# Editing a nanobody against an Hpt domain-containing protein

The target is an Hpt domain-containing protein from Planctomycetota.

Target sequence, possibly one domain of the protein: MPVPPNTPGPQSQQSPIVSEFASDPDMAELVALFVQEMPARLASLKASWQSQELSEVQRLAHQIKGASGGYGFSQVGSAAAALEKSLIALSEGSSRSSTDELRSKFDELISLCQRVRT

Starting nanobody, numbered sequentially along the chain: QVQLQESGGGLVQAGGSLRLSCAKSGRDEDTLIMGWFRQAPGKEREFVAAILWLGGNGNYADSVKGRFTILRDKGMNTAYLQMNSLEPEDTAVYYCAAVVFDSKSGSAKMFWGQGTQVTVSS

This is the structural model for those sequences.
Amino acid sequence: MPVPPNTPGPQSQQSPIVSEFASDPDMAELVALFVQEMPARLASLKASWQSQELSEVQRLAHQIKGASGGYGFSQVGSAAAALEKSLIALSEGSSRSSTDELRSKFDELISLCQRVRT
Amino acid sequence: QVQLQESGGGLVQAGGSLRLSCAKSGRDEDTLIMGWFRQAPGKEREFVAAILWLGGNGNYADSVKGRFTILRDKGMNTAYLQMNSLEPEDTAVYYCAAVVFDSKSGSAKMFWGQGTQVTVSS
Repeated sequence: MPVPPNTPGPQSQQSPIVSEFASDPDMAELVALFVQEMPARLASLKASWQSQELSEVQRLAHQIKGASGGYGFSQVGSAAAALEKSLIALSEGSSRSSTDELRSKFDELISLCQRVRT
Repeated sequence: QVQLQESGGGLVQAGGSLRLSCAKSGRDEDTLIMGWFRQAPGKEREFVAAILWLGGNGNYADSVKGRFTILRDKGMNTAYLQMNSLEPEDTAVYYCAAVVFDSKSGSAKMFWGQGTQVTVSS
């Protein structure tokens, strides 16, 4: 008989990150929308990073910072802000970040974004 | 600090239209979300519509989809709720809400307007 269906599990084995507004019924629909949009944001971030389009990565990080804060995901927002700040400093010639440090901040942001749940 | 000023409420006949405005004090770049909630007499406050300030995406309660449109004007730091095909069941106090980033605390805060009455007569 056929092998069991290949049912994808959760995309992360790490603990989920839920909204600071999770128990606020006024925010429930907004939180759900943010979680639903996250895979597309991640795809854009990864594509821009792979292409070394750092100005686009900066723009996307700025958007994630704002959206994450608005939906009560402050840990994600802080990671996005840290990446954005390093990219701004690099673009202004006051580079305080190495390529390895930028990659670490990018990886942290990706990891956190993958963990958001309703 | 952040203050929200609603306007545009009033009395309208069923099938009519109204446009609500909500002007927000403070800097535009700190605004994350603006939206509208409503509370009818004897009911819990309910979500109506919200707009992501940076991207402009609008989100709506099922009961108002297709009839209400949320709009932003970033230059005026103002959100609008265009309400068409109004029904008596839309009668409520409408509250503007904003989620605003506070750079000093590093966190977002939610602010509410005082509310504006919308009355839809049959």

However plausible they look, the structures and binding effects here are computed, not measured.

## Variant 1: I33Y and N59M

What do larger side chains in the binder's CDR1 and CDR2 loops do?

Prediction: The variant scores below the starting design. Originally, binder Ile33 rests against target Leu30, Gly70 and Tyr71, and binder Asn59 against target Leu33. No reliable pose emerges after the edits, so contacts cannot explain the drop.

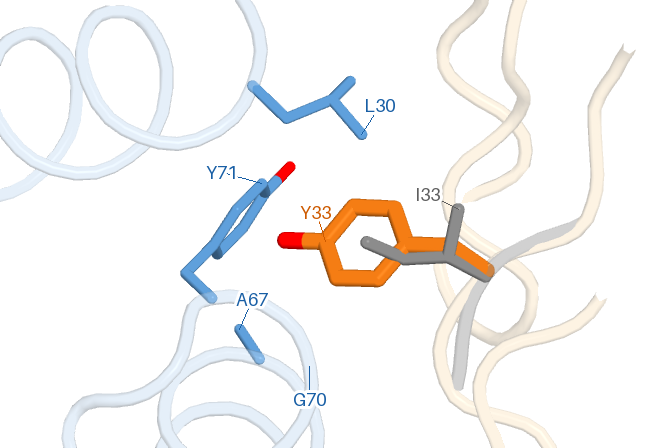
I33Y overlaid on the earlier pose, with the old side chain gray, the new one orange, and target Leu30, Gly70 and Tyr71 blue. In every panel, a dashed line is a polar contact in that particular model; the discussion ignores those that don't recur across predictions.

## Variant 2: N59I

Does a hydrophobic residue suit binder position 59?

Prediction: N59I scores about level with the start and is not kept. Isoleucine might seem a natural partner for target Leu33, which the asparagine touches, but the pose is too uncertain to show whether they meet.

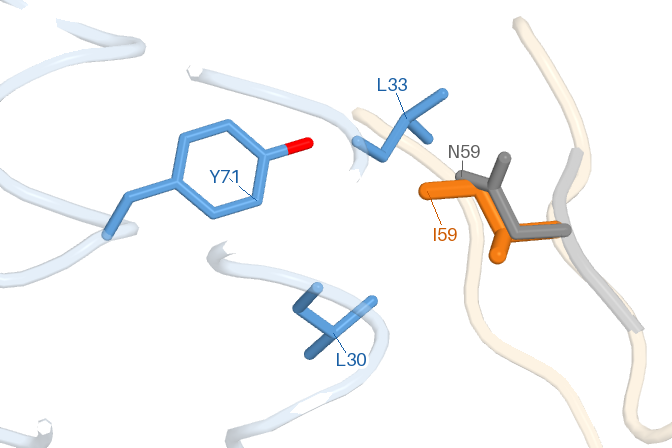
N59I overlaid on the earlier pose, near target Leu30, Leu33 and Tyr71.

## Variant 3: L52G and L54I

What happens when two CDR2 leucines are replaced?

Prediction: The pair is computed to be roughly neutral, and the start remains the running best. Binder position 52 loses its packing against target Tyr71. Meanwhile, position 54 goes from grazing target His62 to lying against Arg41, and the backbone of binder Asn57 gains a hydrogen bond to target Glu37. Loss and gains may cancel.

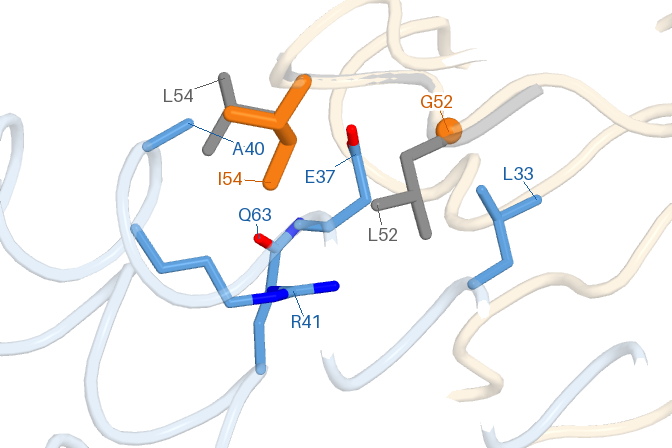
L52G and L54I, with the old binder overlaid on the new pose, near target Leu33, Glu37 and Arg41.

## Variant 4: I33W and L52R

How do a large ring and a positive charge fare near target Tyr71?

Prediction: This variant underperforms the start in silico. Both original binder residues offer aliphatic surface to that tyrosine. Bulk or charge could disturb the fit, but without a dependable pose this is conjecture.

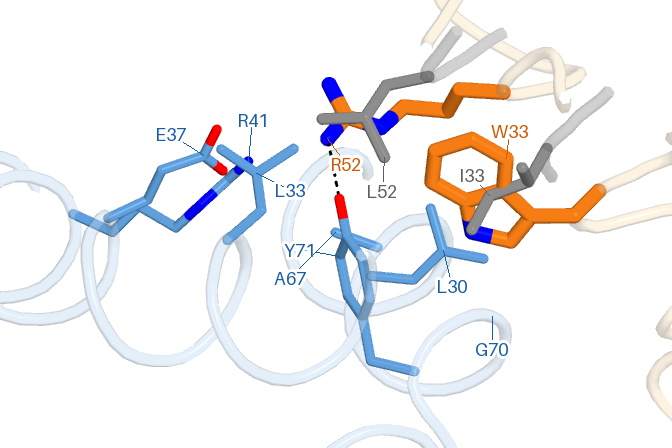
I33W and L52R, with target Leu30, Glu37, Gly70 and Tyr71.

## Variant 5: I33L

Does moving a side chain's branch point matter?

Prediction: I33L scores far above the start and becomes the running best. Binder Leu33 keeps the contacts with target Gly70 and Tyr71 but leaves Leu30, and the pose shifts. Binder Leu54 now meets target Gly66, while in CDR3, Val99 reaches target Phe21 and Ser107 reaches target Glu20.

Leucine branches one carbon farther from the backbone than isoleucine. That shape may let the nanobody settle differently over target Gly70, which has no side chain to hold it away.

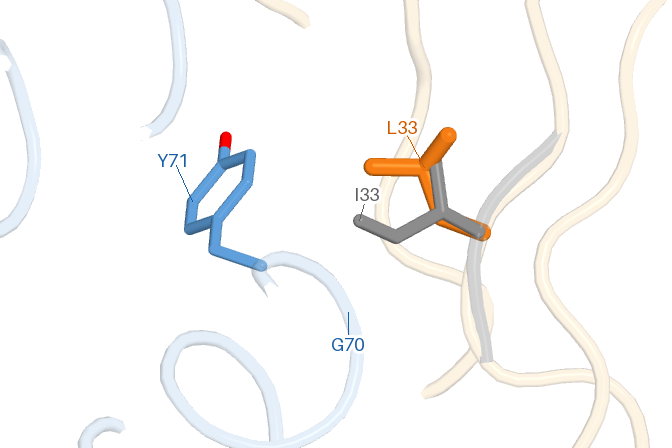
I33L beside target Gly70 and Tyr71, with the old binder overlaid on the new pose.

## Variant 6: S107K and K109L

What if CDR3 gains a lysine at one position and gives one up at another?

Prediction: The change is computed to be favorable, and both edits carry forward. Binder Lys107 lies against target Glu20, as the serine did, and position 109 still only brushes target Phe21. A positive charge near the glutamate may help, though the contacts barely change and neither edit is tested alone.

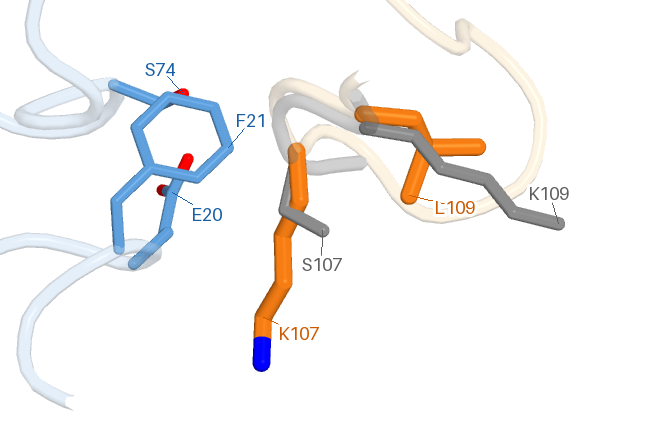
S107K and K109L, with target Glu20, Phe21 and Ser74.

## Variant 7: L54D, G55D and A108S

What comes of two aspartates in CDR2 and a hydroxyl in CDR3?

Prediction: The variant outperforms the running best in silico and replaces it. Binder Ser108 retains alanine's backbone hydrogen bond to target Glu20 and its contact with Phe21, and adds a hydrogen bond to the target's Gly69 backbone. Binder Asp54 gives up leucine's packing against target His62, Lys65 and Gly66, only grazing His62. Position 55 has no lasting contact before or after.

The new hydrogen bond is a plausible contributor, but the three edits share the result.

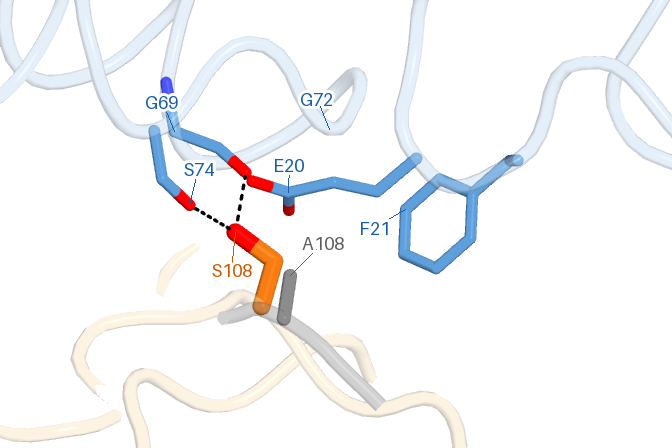
A108S among target Glu20, Phe21 and Gly69.

## Variant 8: D30E and S108N

How does the design respond to two slightly longer polar side chains?

Prediction: It scores far below the running best. Binder Asn108 still bonds to the backbone of target Gly69 but loses Glu20 and Phe21. Packing also disappears between binder Lys107 and target Glu20, and between binder Met110 and target Phe21. Since binder position 30 has no stable contact either way, a disturbed CDR3 seems the likelier cause.

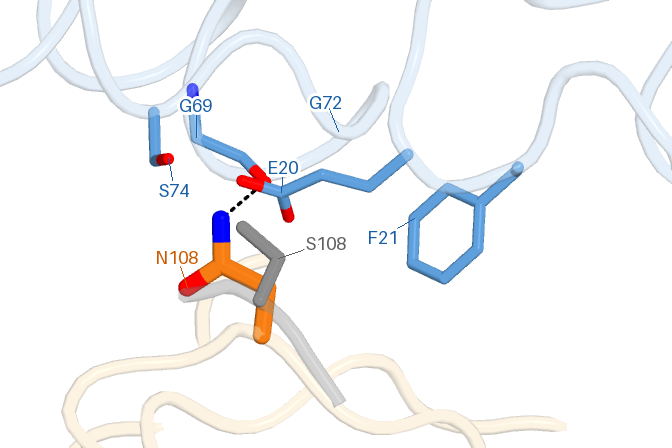
S108N beside target Glu20, Phe21 and Gly69.

## Variant 9: L33W

What does tryptophan alone do at binder position 33?

Prediction: L33W is computed to be strongly unfavorable. It keeps leucine's contacts with target Gly70 and Tyr71, adds Met27 and Leu30, and hydrogen bonds to the Gly70 backbone. These gains do not explain the result, though the large ring may fit only with strain.

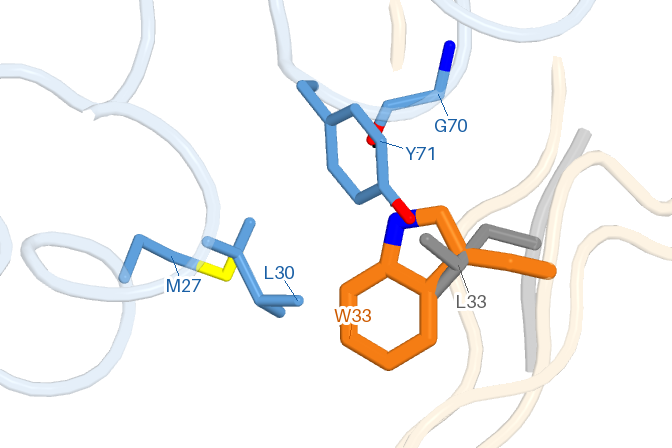
L33W with target Met27, Leu30, Gly70 and Tyr71.

## Variant 10: K107R and M110L

Do two conservative CDR3 swaps make a difference?

Prediction: The variant roughly ties the running best and is not adopted. Binder Arg107 stays against target Glu20 but lacks the salt bridge that lysine makes in the running best. Binder Leu110 covers target Phe21 and Met27, as methionine does.

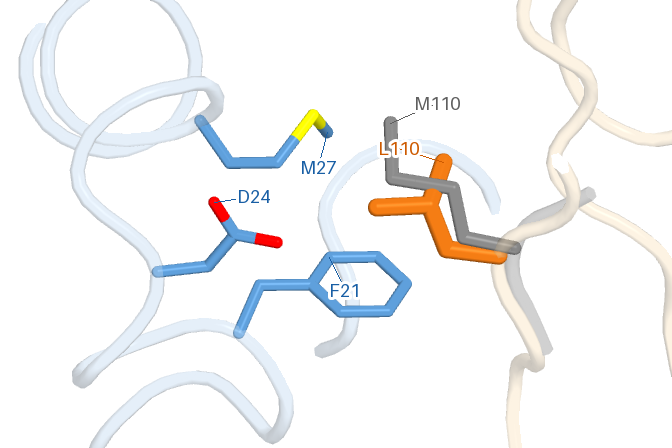
M110L near target Phe21, Asp24 and Met27.

## Variant 11: L32T, A50N and L52N

What if three nonpolar contact residues turn polar?

Prediction: Together, the edits underperform the running best in silico. Binder Thr32 loosens the contact with target Gly69, and binder Asn52 loses leucine's packing on target Ala67 and Tyr71. Binder position 50 trades contact with target Leu30 for a hydrogen bond to Tyr71, while binder Asn59 loses its own bond to that tyrosine. Lost nonpolar packing probably outweighs a new contact between binder Phe101 and target Ser74.

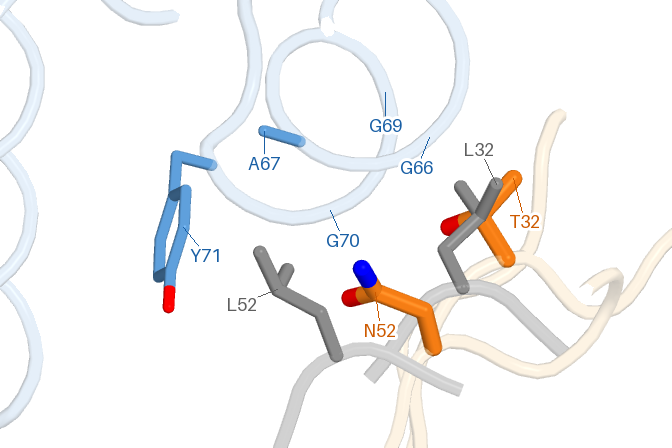
L52N and L32T, with target Ala67, Gly69 and Tyr71.

## Variant 12: L32S, L33M and S108F

How does a reworked CDR1 combine with an aromatic ring in CDR3?

Prediction: The combination scores below the running best. Binder Ser32 still touches target Gly69, while binder Met33 exchanges target Tyr71 for Met27. Binder Phe108 spreads across target Phe21, Gly69, Gly72 and Ser74 without serine's hydrogen bonds. Elsewhere in the binder, Leu52 gains target Gly66, but Val99 loses target Gly70 and Lys107 its packing on target Glu20. No single edit can be blamed.

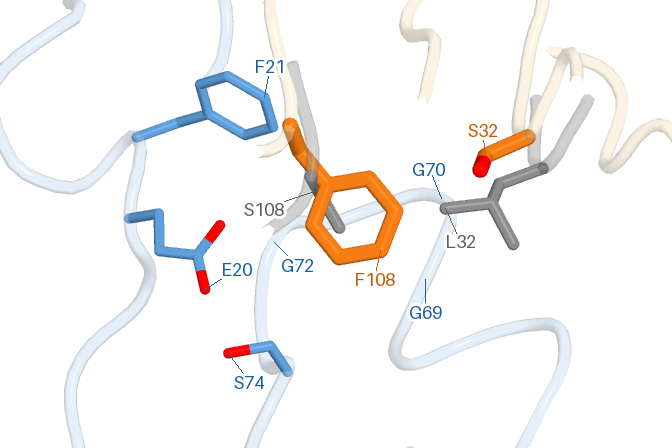
S108F and L32S, with target Phe21, Gly69, Gly72 and Ser74.

## Variant 13: E29D, W53M and S108N

How does asparagine at binder position 108 behave in different company?

Prediction: This set is computed to be unfavorable. Binder positions 29 and 53 make no persistent contact before or after. Binder Asn108 hydrogen bonds to target Glu20, Ser74 and the Gly69 backbone, yet loses its own backbone bond to Glu20 and its contact with Phe21. Binder Lys107 and Met110 shed the same packing as in variant 8, suggesting that asparagine unsettles the loop.

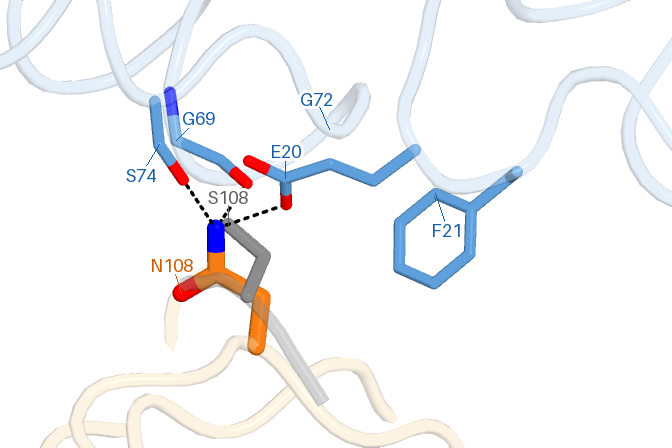
S108N with target Glu20, Gly69 and Ser74.

## Variant 14: N59Y, V99Q and K107N

What follows from changing size, polarity and charge at once?

Prediction: The variant underperforms in silico by a wide margin. In the running best, Asn59 hydrogen bonds to target Tyr71, Val99 sits against target Phe21 and Gly70, and Lys107 pairs with target Glu20. The edits put all of these at risk, but no trustworthy pose shows what replaces them.

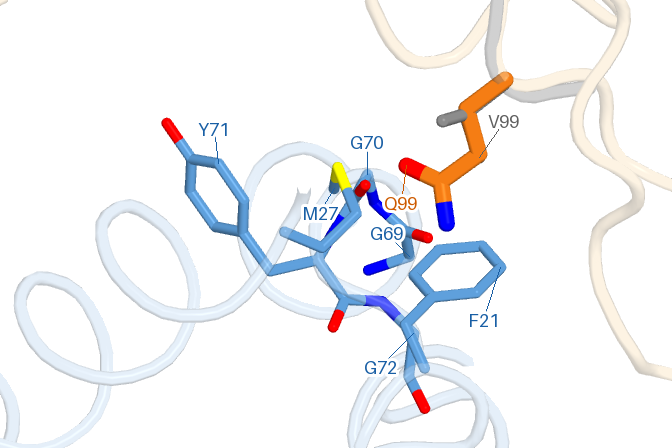
V99Q overlaid on the earlier pose, near target Phe21, Gly70 and Tyr71.

## Variant 15: V99T and M110L

How do similarly sized replacements fare around target Phe21?

Prediction: They score on a par with the running best, which stays. Binder Thr99 keeps valine's contact with target Phe21 and replaces packing on Gly70 with a hydrogen bond to its backbone, perhaps an even trade. Binder Leu110 again preserves methionine's contacts.

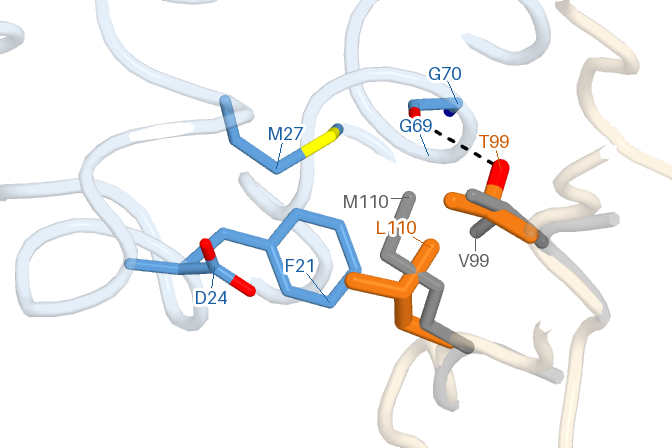
V99T and M110L, with target Phe21, Met27 and Gly70.

## Variant 16: L33I and K107R

What if isoleucine returns to binder position 33, alongside arginine at 107?

Prediction: The pair scores below the running best. Binder Ile33 touches target Gly70 and Tyr71 just as leucine does, and binder Arg107 lacks the salt bridge to target Glu20. Variant 10 tolerates that arginine and variant 5 favors leucine, so L33I is the likelier cause, although its contacts do not show why.

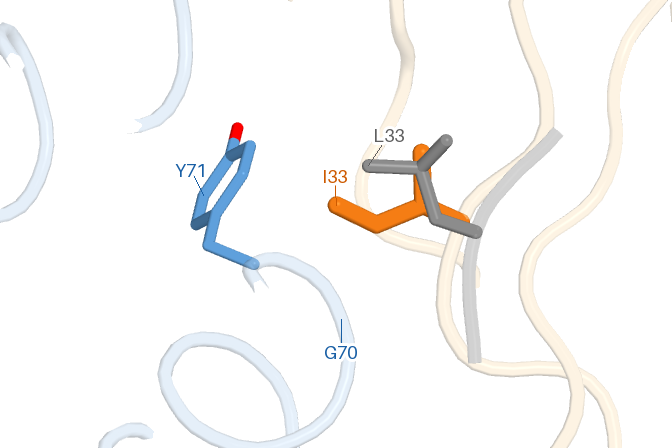
L33I beside target Gly70 and Tyr71.

## Variant 17: L32S and S108Y

What happens when binder position 32 shrinks and 108 grows?

Prediction: The computed effect is unfavorable. Binder Ser32 remains against target Gly69. Binder Tyr108 keeps the backbone bond to target Glu20 and covers Phe21, Gly69, Gly72 and Ser74, but loses the hydrogen bond to Gly69. The broader contact may not make up for that bond, or for the smaller side chain at 32.

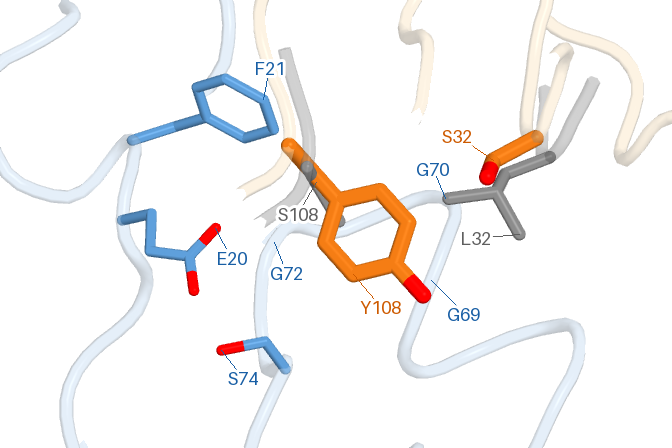
S108Y and L32S, with target Glu20, Phe21, Gly69 and Ser74.

## Variant 18: L32G, K107L and L109E

How does a more negative CDR3 work with a glycine in CDR1?

Prediction: In silico, this variant underperforms the running best. Binder Gly32 loses the packing on target Gly69, binder Leu107 and Glu109 make no lasting contact, and binder Ser108 loses its backbone bond to target Glu20. Binder Phe101 picks up target Gly69, Ser74 and Gly77, apparently too little to compensate. The charge shift may discourage CDR3 from approaching the target's glutamate.

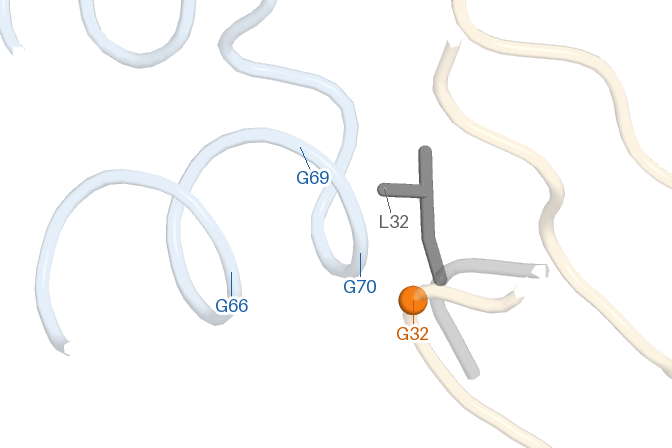
L32G near target Gly66, Gly69 and Gly70.

## Variant 19: M110L

What does leucine at binder position 110 do by itself?

Prediction: M110L is computed to be about neutral and is not kept. Both side chains lie against target Phe21 and Met27, suggesting that either supplies enough hydrophobic surface.

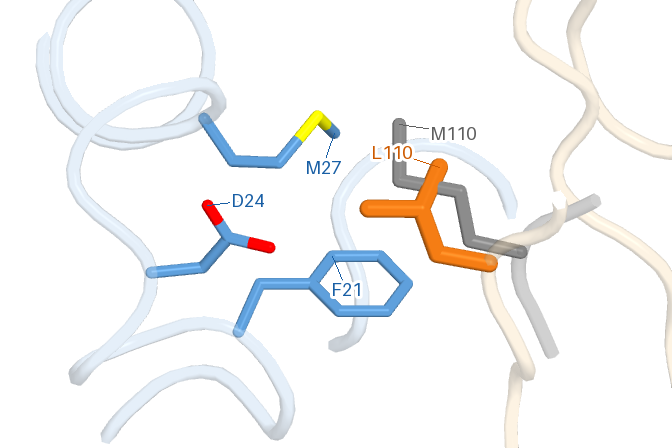
M110L with target Phe21, Asp24 and Met27.

## The final design

The overall best is variant 7, which carries I33L, L54D, G55D, S107K, A108S and K109L. It scores far above the start, and its interface is predicted with confidence.

Final sequence: QVQLQESGGGLVQAGGSLRLSCAKSGRDEDTLLMGWFRQAPGKEREFVAAILWDDGNGNYADSVKGRFTILRDKGMNTAYLQMNSLEPEDTAVYYCAAVVFDSKSGKSLMFWGQGTQVTVSS

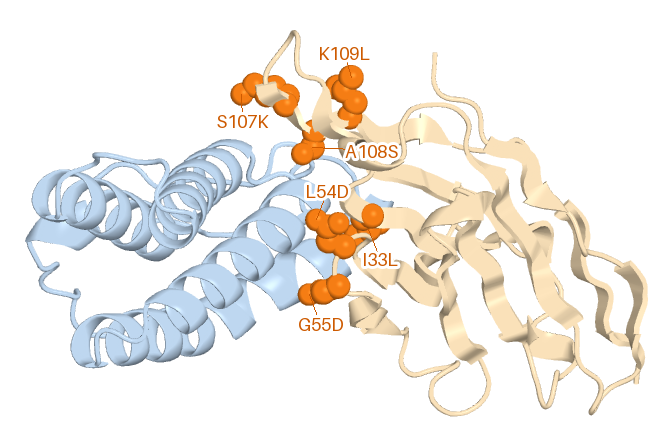
The final complex, with the target pale blue, the binder pale orange, and side chains that differ from the start as orange spheres.

## What this target wants from a binder

The predictions favor medium-sized aliphatic side chains against the target's glycine-rich helical patch, from Ala67 to Tyr71. Leucine at binder position 33 has the clearest support, since it brings a large gain alone. Binder Leu32 and Leu52 cover the same patch, and Asn59 hydrogen bonds to target Tyr71, though the evidence for these three is less direct.

In CDR3, the favored arrangement is a positive residue at 107 beside target Glu20, and a small serine at 108 that bonds to both target Glu20 and Gly69. Both preferences are inferred from combined edits. Around target Phe21, valine or threonine serves at binder position 99, and methionine or leucine at 110.

The unedited framework completes the modelled interface. Binder Arg45 forms a salt bridge with target Asp26, which binder Phe37 and Trp112 also touch, and binder Phe47 rests on target Glu29 and Leu30.

The predictions argue against tryptophan at binder position 33. They also disfavor combinations that put asparagine or an aromatic ring at 108, remove the charge at 107, or replace Leu32 with something small or polar. Extra contacts alone do not ensure better predicted binding, and side-chain shape appears to matter more on this surface.